The target was a DUF86 domain-containing protein from Bergeyella zoohelcum.

Target sequence: MRHKVGNLARVQHIVDAIDKIEIIMEDVSFESFINDFEKRLAIERLLSIIGEASNHIDEEVLFDEENATPWRSIIGLRNFLSHEYFRVDYDVIYNIAVHQMIPLRREMIRIKNKLETKG

Starting nanobody, numbered sequentially along the chain: QVQLVESGGGLVQAGGSLRLSCAASGRTYSIISMGWFRQAQGKEREFVATIYWLGGTTYYTNSVKGRFTISRDDATNTVYLQMNSLKPEDTAIYYCAASENFGRLSDGNEKNVDYWGQGTQVTVSS

All structures and binding effects described here were computed; none were measured.

With Phe102Tyr in the binder's CDR3, predicted binding came out stronger than for the starting design. The starting nanobody could not be placed reliably on the target, so Phe102 had no contacts to compare. Tyr102 lay against the target's helical residues Gly76, Leu77 and Phe80 and hydrogen-bonded to the backbone of Ser73. The added hydroxyl probably anchored a ring already suited to this nonpolar surface. This variant became the baseline.

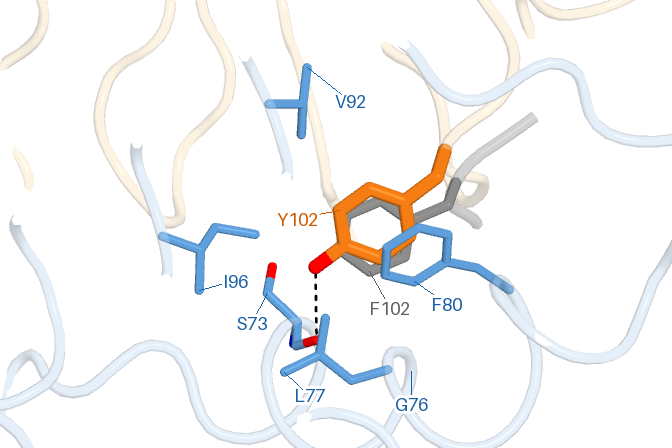
Phe102Tyr beside target Ser73, Gly76, Leu77 and Phe80, with the old side chain in gray, the new one in orange and target residues in blue. Only one of the repeated predictions is pictured each time, with dashes for its possible hydrogen bonds; a bond that most other predictions lack is treated as absent in the text.

The Tyr29Phe/Thr57Pro/Tyr102Lys variant was scored against the baseline, and its predicted binding was judged far worse. It had no dependable docking position. In the baseline, Tyr29 in CDR1 had rested on target Arg72, while Thr57 in CDR2 had touched Val92 and hydrogen-bonded to Asn95. Replacing the Tyr102 ring with a charged chain on a nonpolar patch was a plausible cause, although the step could not separate the three substitutions.

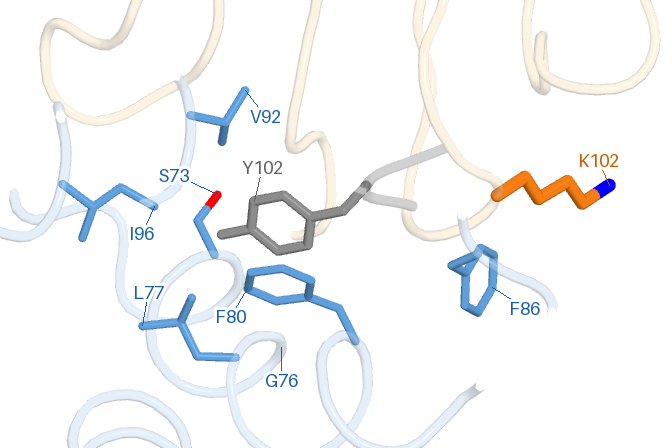
Tyr102Lys near target Ser73, Gly76, Leu77 and Phe80, with the variant laid onto the earlier design's pose.

Tyr52Arg/Thr57Ile/Tyr59Phe, all in CDR2, amounted to a large downgrade in predicted binding. The placement of the binder became uncertain. All three original residues had leaned on target Val92, with Thr57 hydrogen-bonding to Asn95 and Tyr59 to Asp89 and Asp91. Isoleucine and phenylalanine lack the hydroxyls for such bonds, and arginine brought a charge toward the valine. Any of these changes could have contributed.

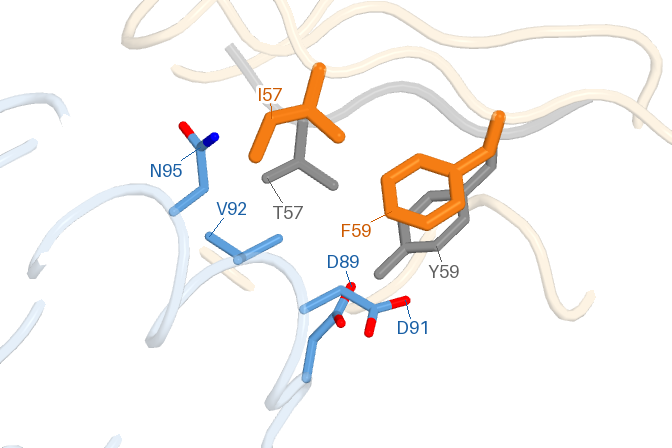
Tyr59Phe and Thr57Ile with target Asp89, Asp91, Val92 and Asn95.

The computed outcome of Ile32Pro was a strongly destabilized complex. Ile32 in CDR1 had sat against target Ser73, and the proline variant gave no trustworthy binding geometry. Proline restricts the backbone and removes its amide hydrogen, which the loop may not have accommodated with the neighbors it had at this step. The old contact alone did not explain the size of the loss.

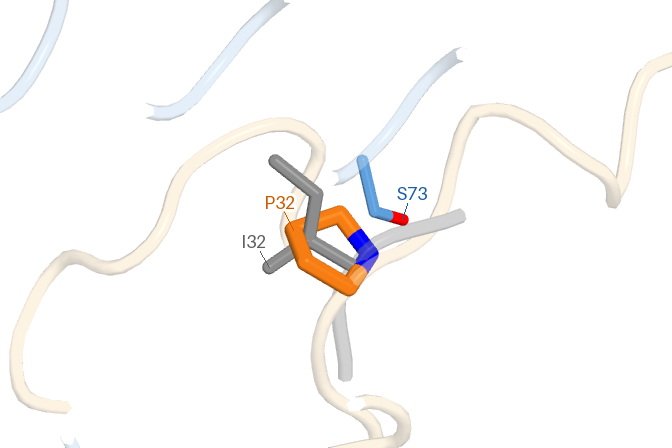
Ile32Pro next to target Ser73.

After Tyr29Phe/Tyr52Asp, the binder was predicted to hold the target far more loosely than the baseline did. No well-defined complex emerged to preserve the contacts of Tyr29 with target Arg72 or of Tyr52 with Val92. Aspartate offered little surface to the valine and may have been repelled by the nearby target Asp89 and Asp91. Its effect was not isolated from that of Phe29.

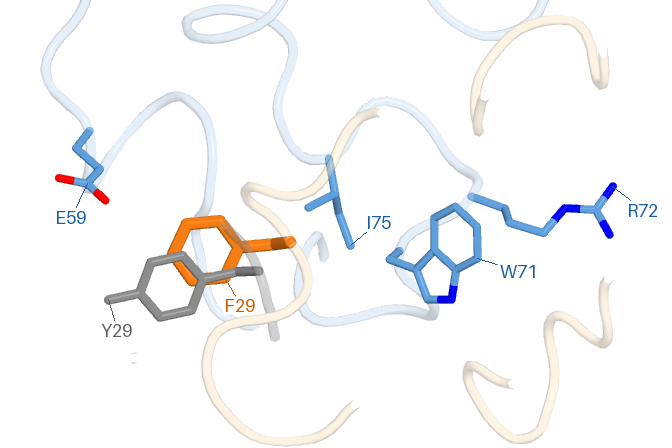
Tyr29Phe with target Glu59, Trp71, Arg72 and Ile75.

With Ser30Asn, predicted binding came out about equal to the baseline. Both serine and asparagine only grazed target Arg72 from this CDR1 position, and the binder's Ile32 lost its contact with Ser73. The longer polar side chain apparently found no useful partner in this arrangement of the loop, and the substitution was not kept.

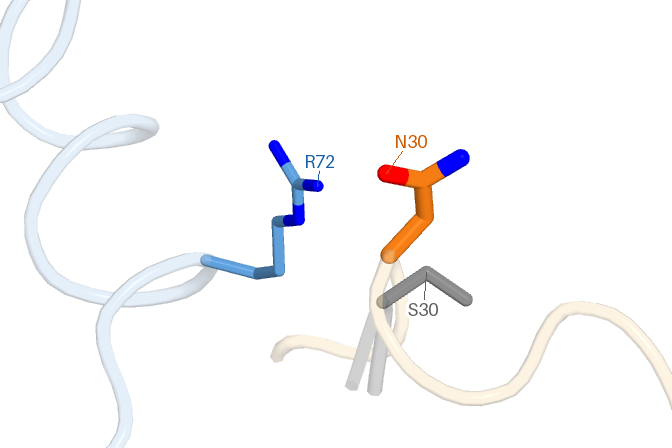
Ser30Asn near target Arg72.

The Asn101Val variant was judged worse than the baseline in predicted binding. Asn101 in CDR3 had only brushed target Phe86, yet the valine variant could not be positioned with confidence. So faint a contact hardly explained the loss. A nonpolar side chain branched close to the backbone may have disturbed the loop right beside Tyr102.

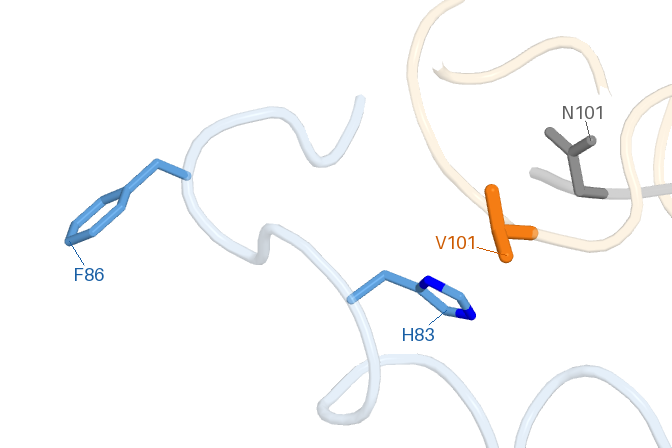
Asn101Val with target His83 and Phe86.

Tyr29His/Leu54Gln/Thr57Leu was a severe downgrade to modelled binding. The model no longer settled on a binding mode. Leu54 in CDR2 had nestled among target Ser73, Ile74, Leu77, Ile96 and Gln100, a largely hydrophobic site likely to suit glutamine poorly. Leu57 could not replace the threonine's hydrogen bond to Asn95, and His29 changed the ring that had met Arg72, so the cause could not be assigned.

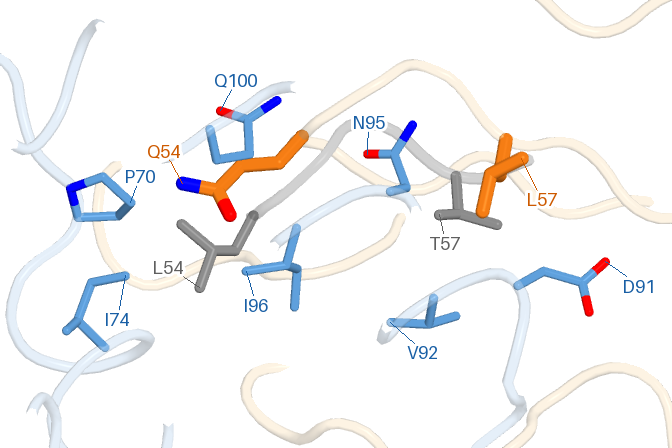
Leu54Gln and Thr57Leu with target Ile74, Val92, Asn95, Ile96 and Gln100.

Leu54Phe/Arg104Leu greatly destabilized the predicted complex. The binder's location on the target was left unresolved. Arg104 in CDR3 had formed a salt bridge with target Asp89, despite lying near the like-charged Arg87, and leucine could not make that pairing. Phenylalanine kept position 54 hydrophobic but may have been too bulky for the site between Ile74, Leu77 and Ile96. Either substitution could have been responsible.

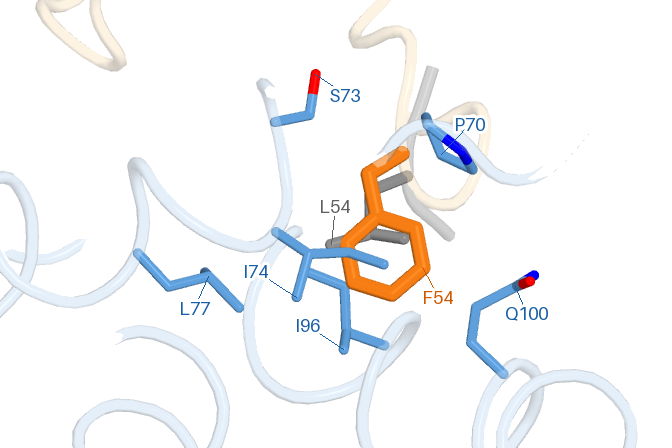
Leu54Phe among target Ser73, Ile74, Leu77, Ile96 and Gln100.

After Asn101Gly, the binder was expected to hold the target about as tightly as the baseline did. The faint contact with target Phe86 disappeared, while the backbone of the binder's Gly55 gained a hydrogen bond to Gln100. The asparagine side chain thus seemed dispensable here, suggesting that valine's problem had been what it added. The baseline kept Asn101.

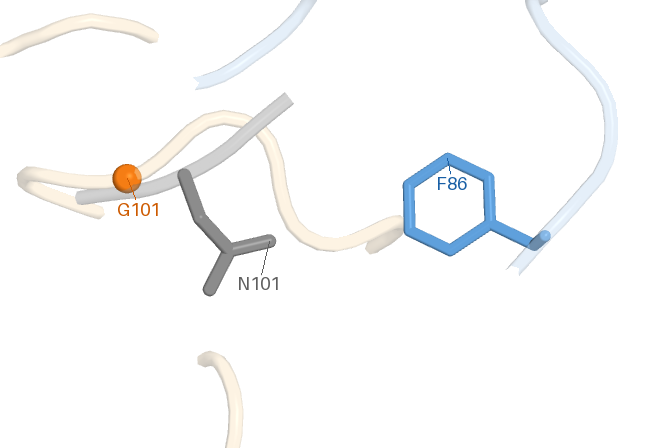
Asn101Gly near target Phe86.

With Leu54Met, computed binding came out weaker than for the baseline. Leucine's snug contacts around target Ile74, Leu77 and Ile96 gave way to an uncertain placement of the binder. Methionine is also hydrophobic, but longer, unbranched and more flexible. This single substitution suggested that the site depended on leucine's shape as well as its nonpolar character.

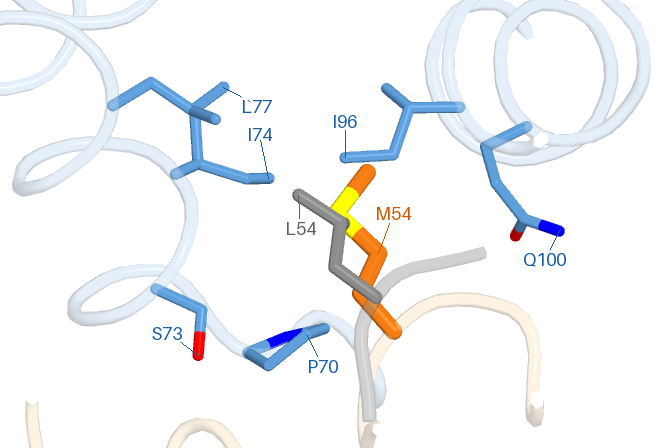
Leu54Met among target Ser73, Ile74, Leu77, Ile96 and Gln100.

The Tyr29Glu/Arg104Ile variant was rated below the baseline for predicted binding. Glu29 scarcely reached target Arg72 and formed no salt bridge with it. Ile104 lay along the target loop of Arg87, Val88 and Asp89, escaping the like-charge encounter but giving up the salt bridge. Elsewhere, the binder's Leu54 lost touch with Ser73 and Leu77, and Thr57 lost its hydrogen bond to Asn95. The new nonpolar contacts apparently did not make up for these combined losses.

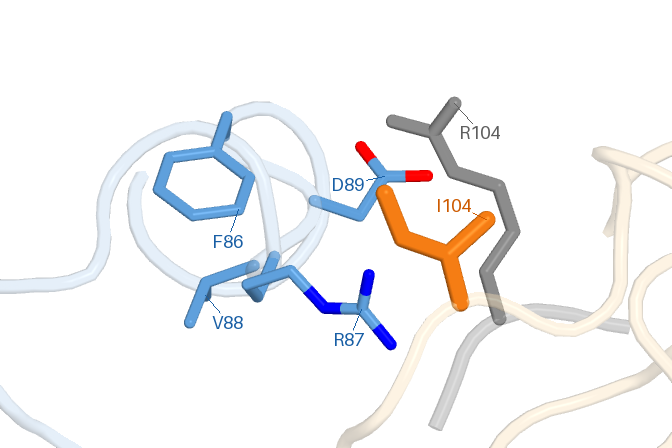
Arg104Ile with target Phe86, Arg87, Val88 and Asp89.

Tyr29Met was a neutral substitution for predicted binding. Methionine rested against target Arg72 as tyrosine had. Neither the ring nor the hydroxyl seemed essential, provided the side chain could still lie along the arginine. Tyr29 stayed in the baseline.

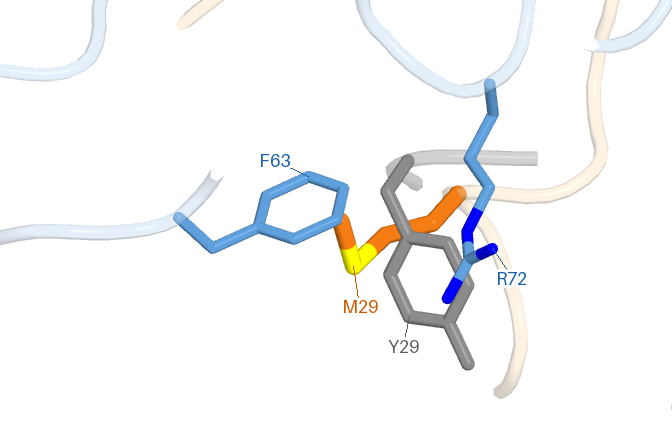
Tyr29Met with target Phe63 and Arg72.

Ile31Phe/Ile32Pro/Gly55Ala was predicted to stabilize the complex greatly. Phe31 kept the backbone hydrogen bond to target Ser73 and added packing against Arg72, while Pro32 met Ser73 as isoleucine had. The binder's Ser30 now touched Pro70 and hydrogen-bonded with Ser73, including backbone to backbone. In CDR2, Gly55 had only skimmed target Asn95, Ile96, His99 and Gln100, whereas Ala55 set its methyl group on Val92.

Some contacts were lost: binder Leu54 with Leu77, Thr57's hydrogen bond to Asn95, and Tyr59's packing against Asp91. A better-seated CDR1 may have outweighed them, though no single substitution could be credited. Ile32Pro had been very unfavorable alone, so its effect evidently depended on the accompanying changes. All three were carried into the new baseline.

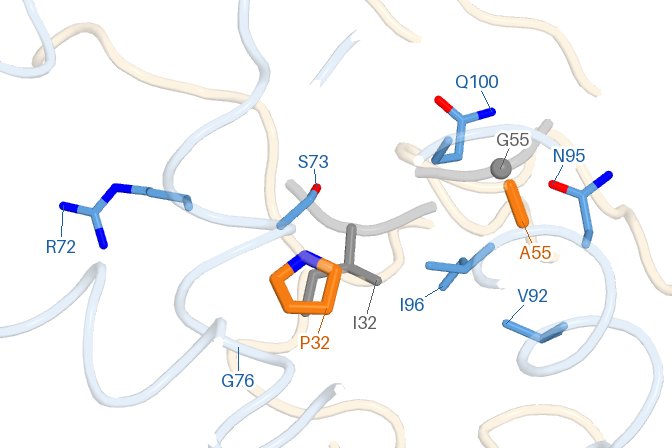
Gly55Ala and Ile32Pro with target Arg72, Ser73, Val92, Asn95 and Ile96.

After Ser30Asn/Ser106Arg, the binder was predicted to hold the target more tightly than the baseline did. Asn30 retained the contacts with target Pro70 and Ser73 and added a hydrogen bond to the backbone of Arg72. In CDR3, Ser106 had made no lasting contact, but Arg106 reached Asp89 and formed a salt bridge. The binder's Tyr52 also gained packing against Asp89, as did Arg104 against Val88. Ser30Asn had been neutral earlier, so the gain may have come from the arginine, from asparagine in the reseated loop, or from both. Both joined the baseline.

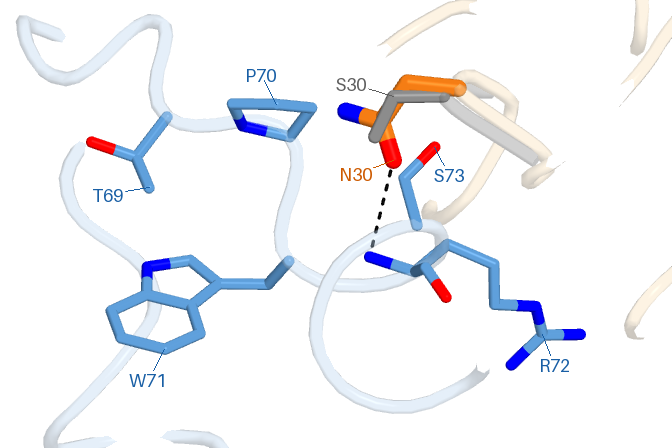
Ser30Asn with target Thr69, Pro70, Trp71, Arg72 and Ser73.

With Arg104Ile alone, predicted binding came out far weaker than for the baseline. Arg104 had stretched along target Arg87, Val88 and Asp89 and paired with the aspartate, and without it no convincing pose remained. Its reach and charge seemed to be worth more than any repulsion from Arg87, even with Arg106 present. This agreed with the earlier variants that had made position 104 nonpolar.

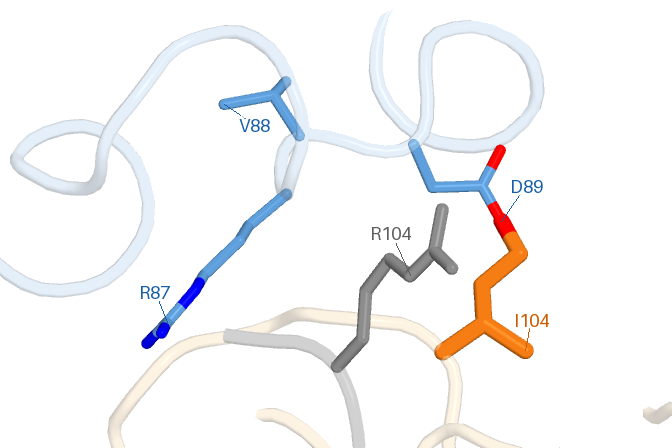
Arg104Ile with target Arg87, Val88 and Asp89.

The Asn101Ile variant was judged far worse than the baseline in computed binding. Asn101 by now lay against target Asn79, and isoleucine did the same, so the contacts did not account for the drop. Together with the unfavorable valine and the tolerated glycine, the result suggested that this position disfavored branched nonpolar side chains, perhaps because of loop shape or the polar surroundings.

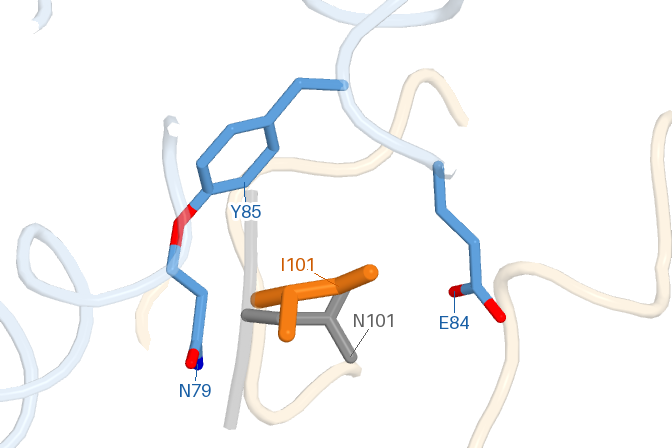
Asn101Ile with target Asn79, Glu84 and Tyr85.

Gly103Asp/Asp107Ala in CDR3 was a major downgrade to expected binding. The variant could not be docked reliably. Gly103 had made only glancing contact with target Arg87, while Asp107 had formed a salt bridge with it that alanine could not. The new aspartate evidently did not compensate, and it may have crowded or strained a loop that relied on glycine. The two effects were not separated.

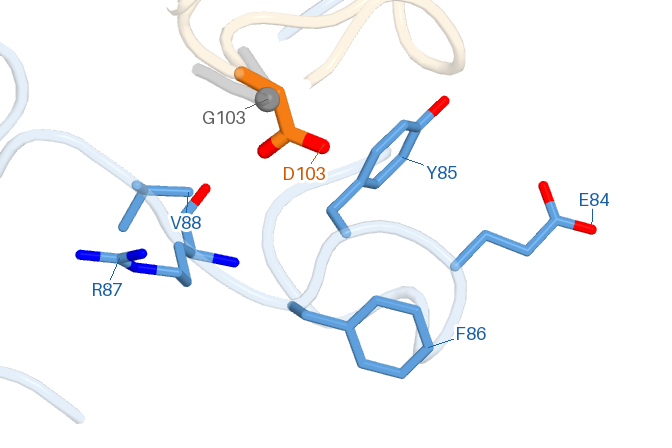
Gly103Asp near target Glu84, Tyr85, Phe86, Arg87 and Val88, with the variant laid onto the earlier design's pose.

The best design overall carried Ser30Asn/Ile31Phe/Ile32Pro/Gly55Ala/Phe102Tyr/Ser106Arg. Its predicted binding was far better than that of the start, and its interface was modelled with confidence.

Final sequence: QVQLVESGGGLVQAGGSLRLSCAASGRTYNFPSMGWFRQAQGKEREFVATIYWLAGTTYYTNSVKGRFTISRDDATNTVYLQMNSLKPEDTAIYYCAASENYGRLRDGNEKNVDYWGQGTQVTVSS

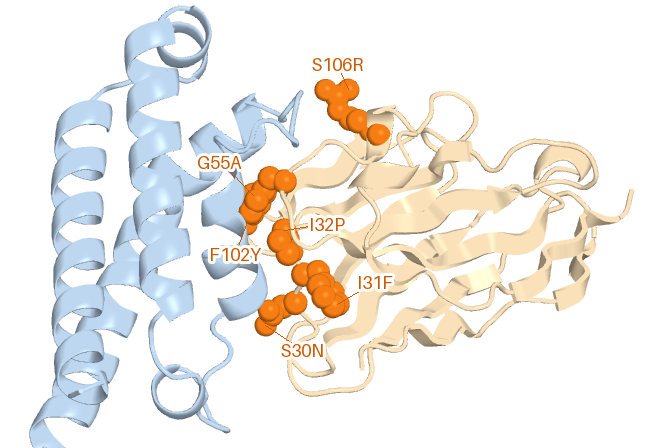
The final complex, with the target in pale blue, the binder in pale orange and side chains that differ from the start as orange spheres.

Against this target, the predictions favored nonpolar packing on the helices, supported by backbone hydrogen bonds and flanked by complementary charges. Binder position 102 was best served by tyrosine, which covered target Gly76, Leu77, Phe80, Val92 and Ile96 and bonded to the Ser73 backbone. In CDR2, they favored leucine at 54 against Ile96 and Gln100, with Tyr52, a small Ala55 and Thr57 around Val92, and the Tyr59 hydroxyl toward Asp91. In CDR1, they favored Asn30, Phe31 and Pro32 as a set along target Pro70, Arg72 and Ser73.

The target's Arg87 to Asp89 loop called for both charges, with binder Arg104 and Arg106 facing Asp89 and Asp107 facing Arg87. Binder Arg27 and Glu100 also paired with target Glu59 and Arg72, although neither was varied.

Single substitutions argued against methionine at 54, valine or isoleucine at 101, isoleucine at 104, and proline at 32 without its accompanying changes. Less directly, the combined substitutions argued against charged residues at 52 or 102, other replacements for Leu54, and removal of the hydroxyls at 57 and 59 or the negative charge at 107.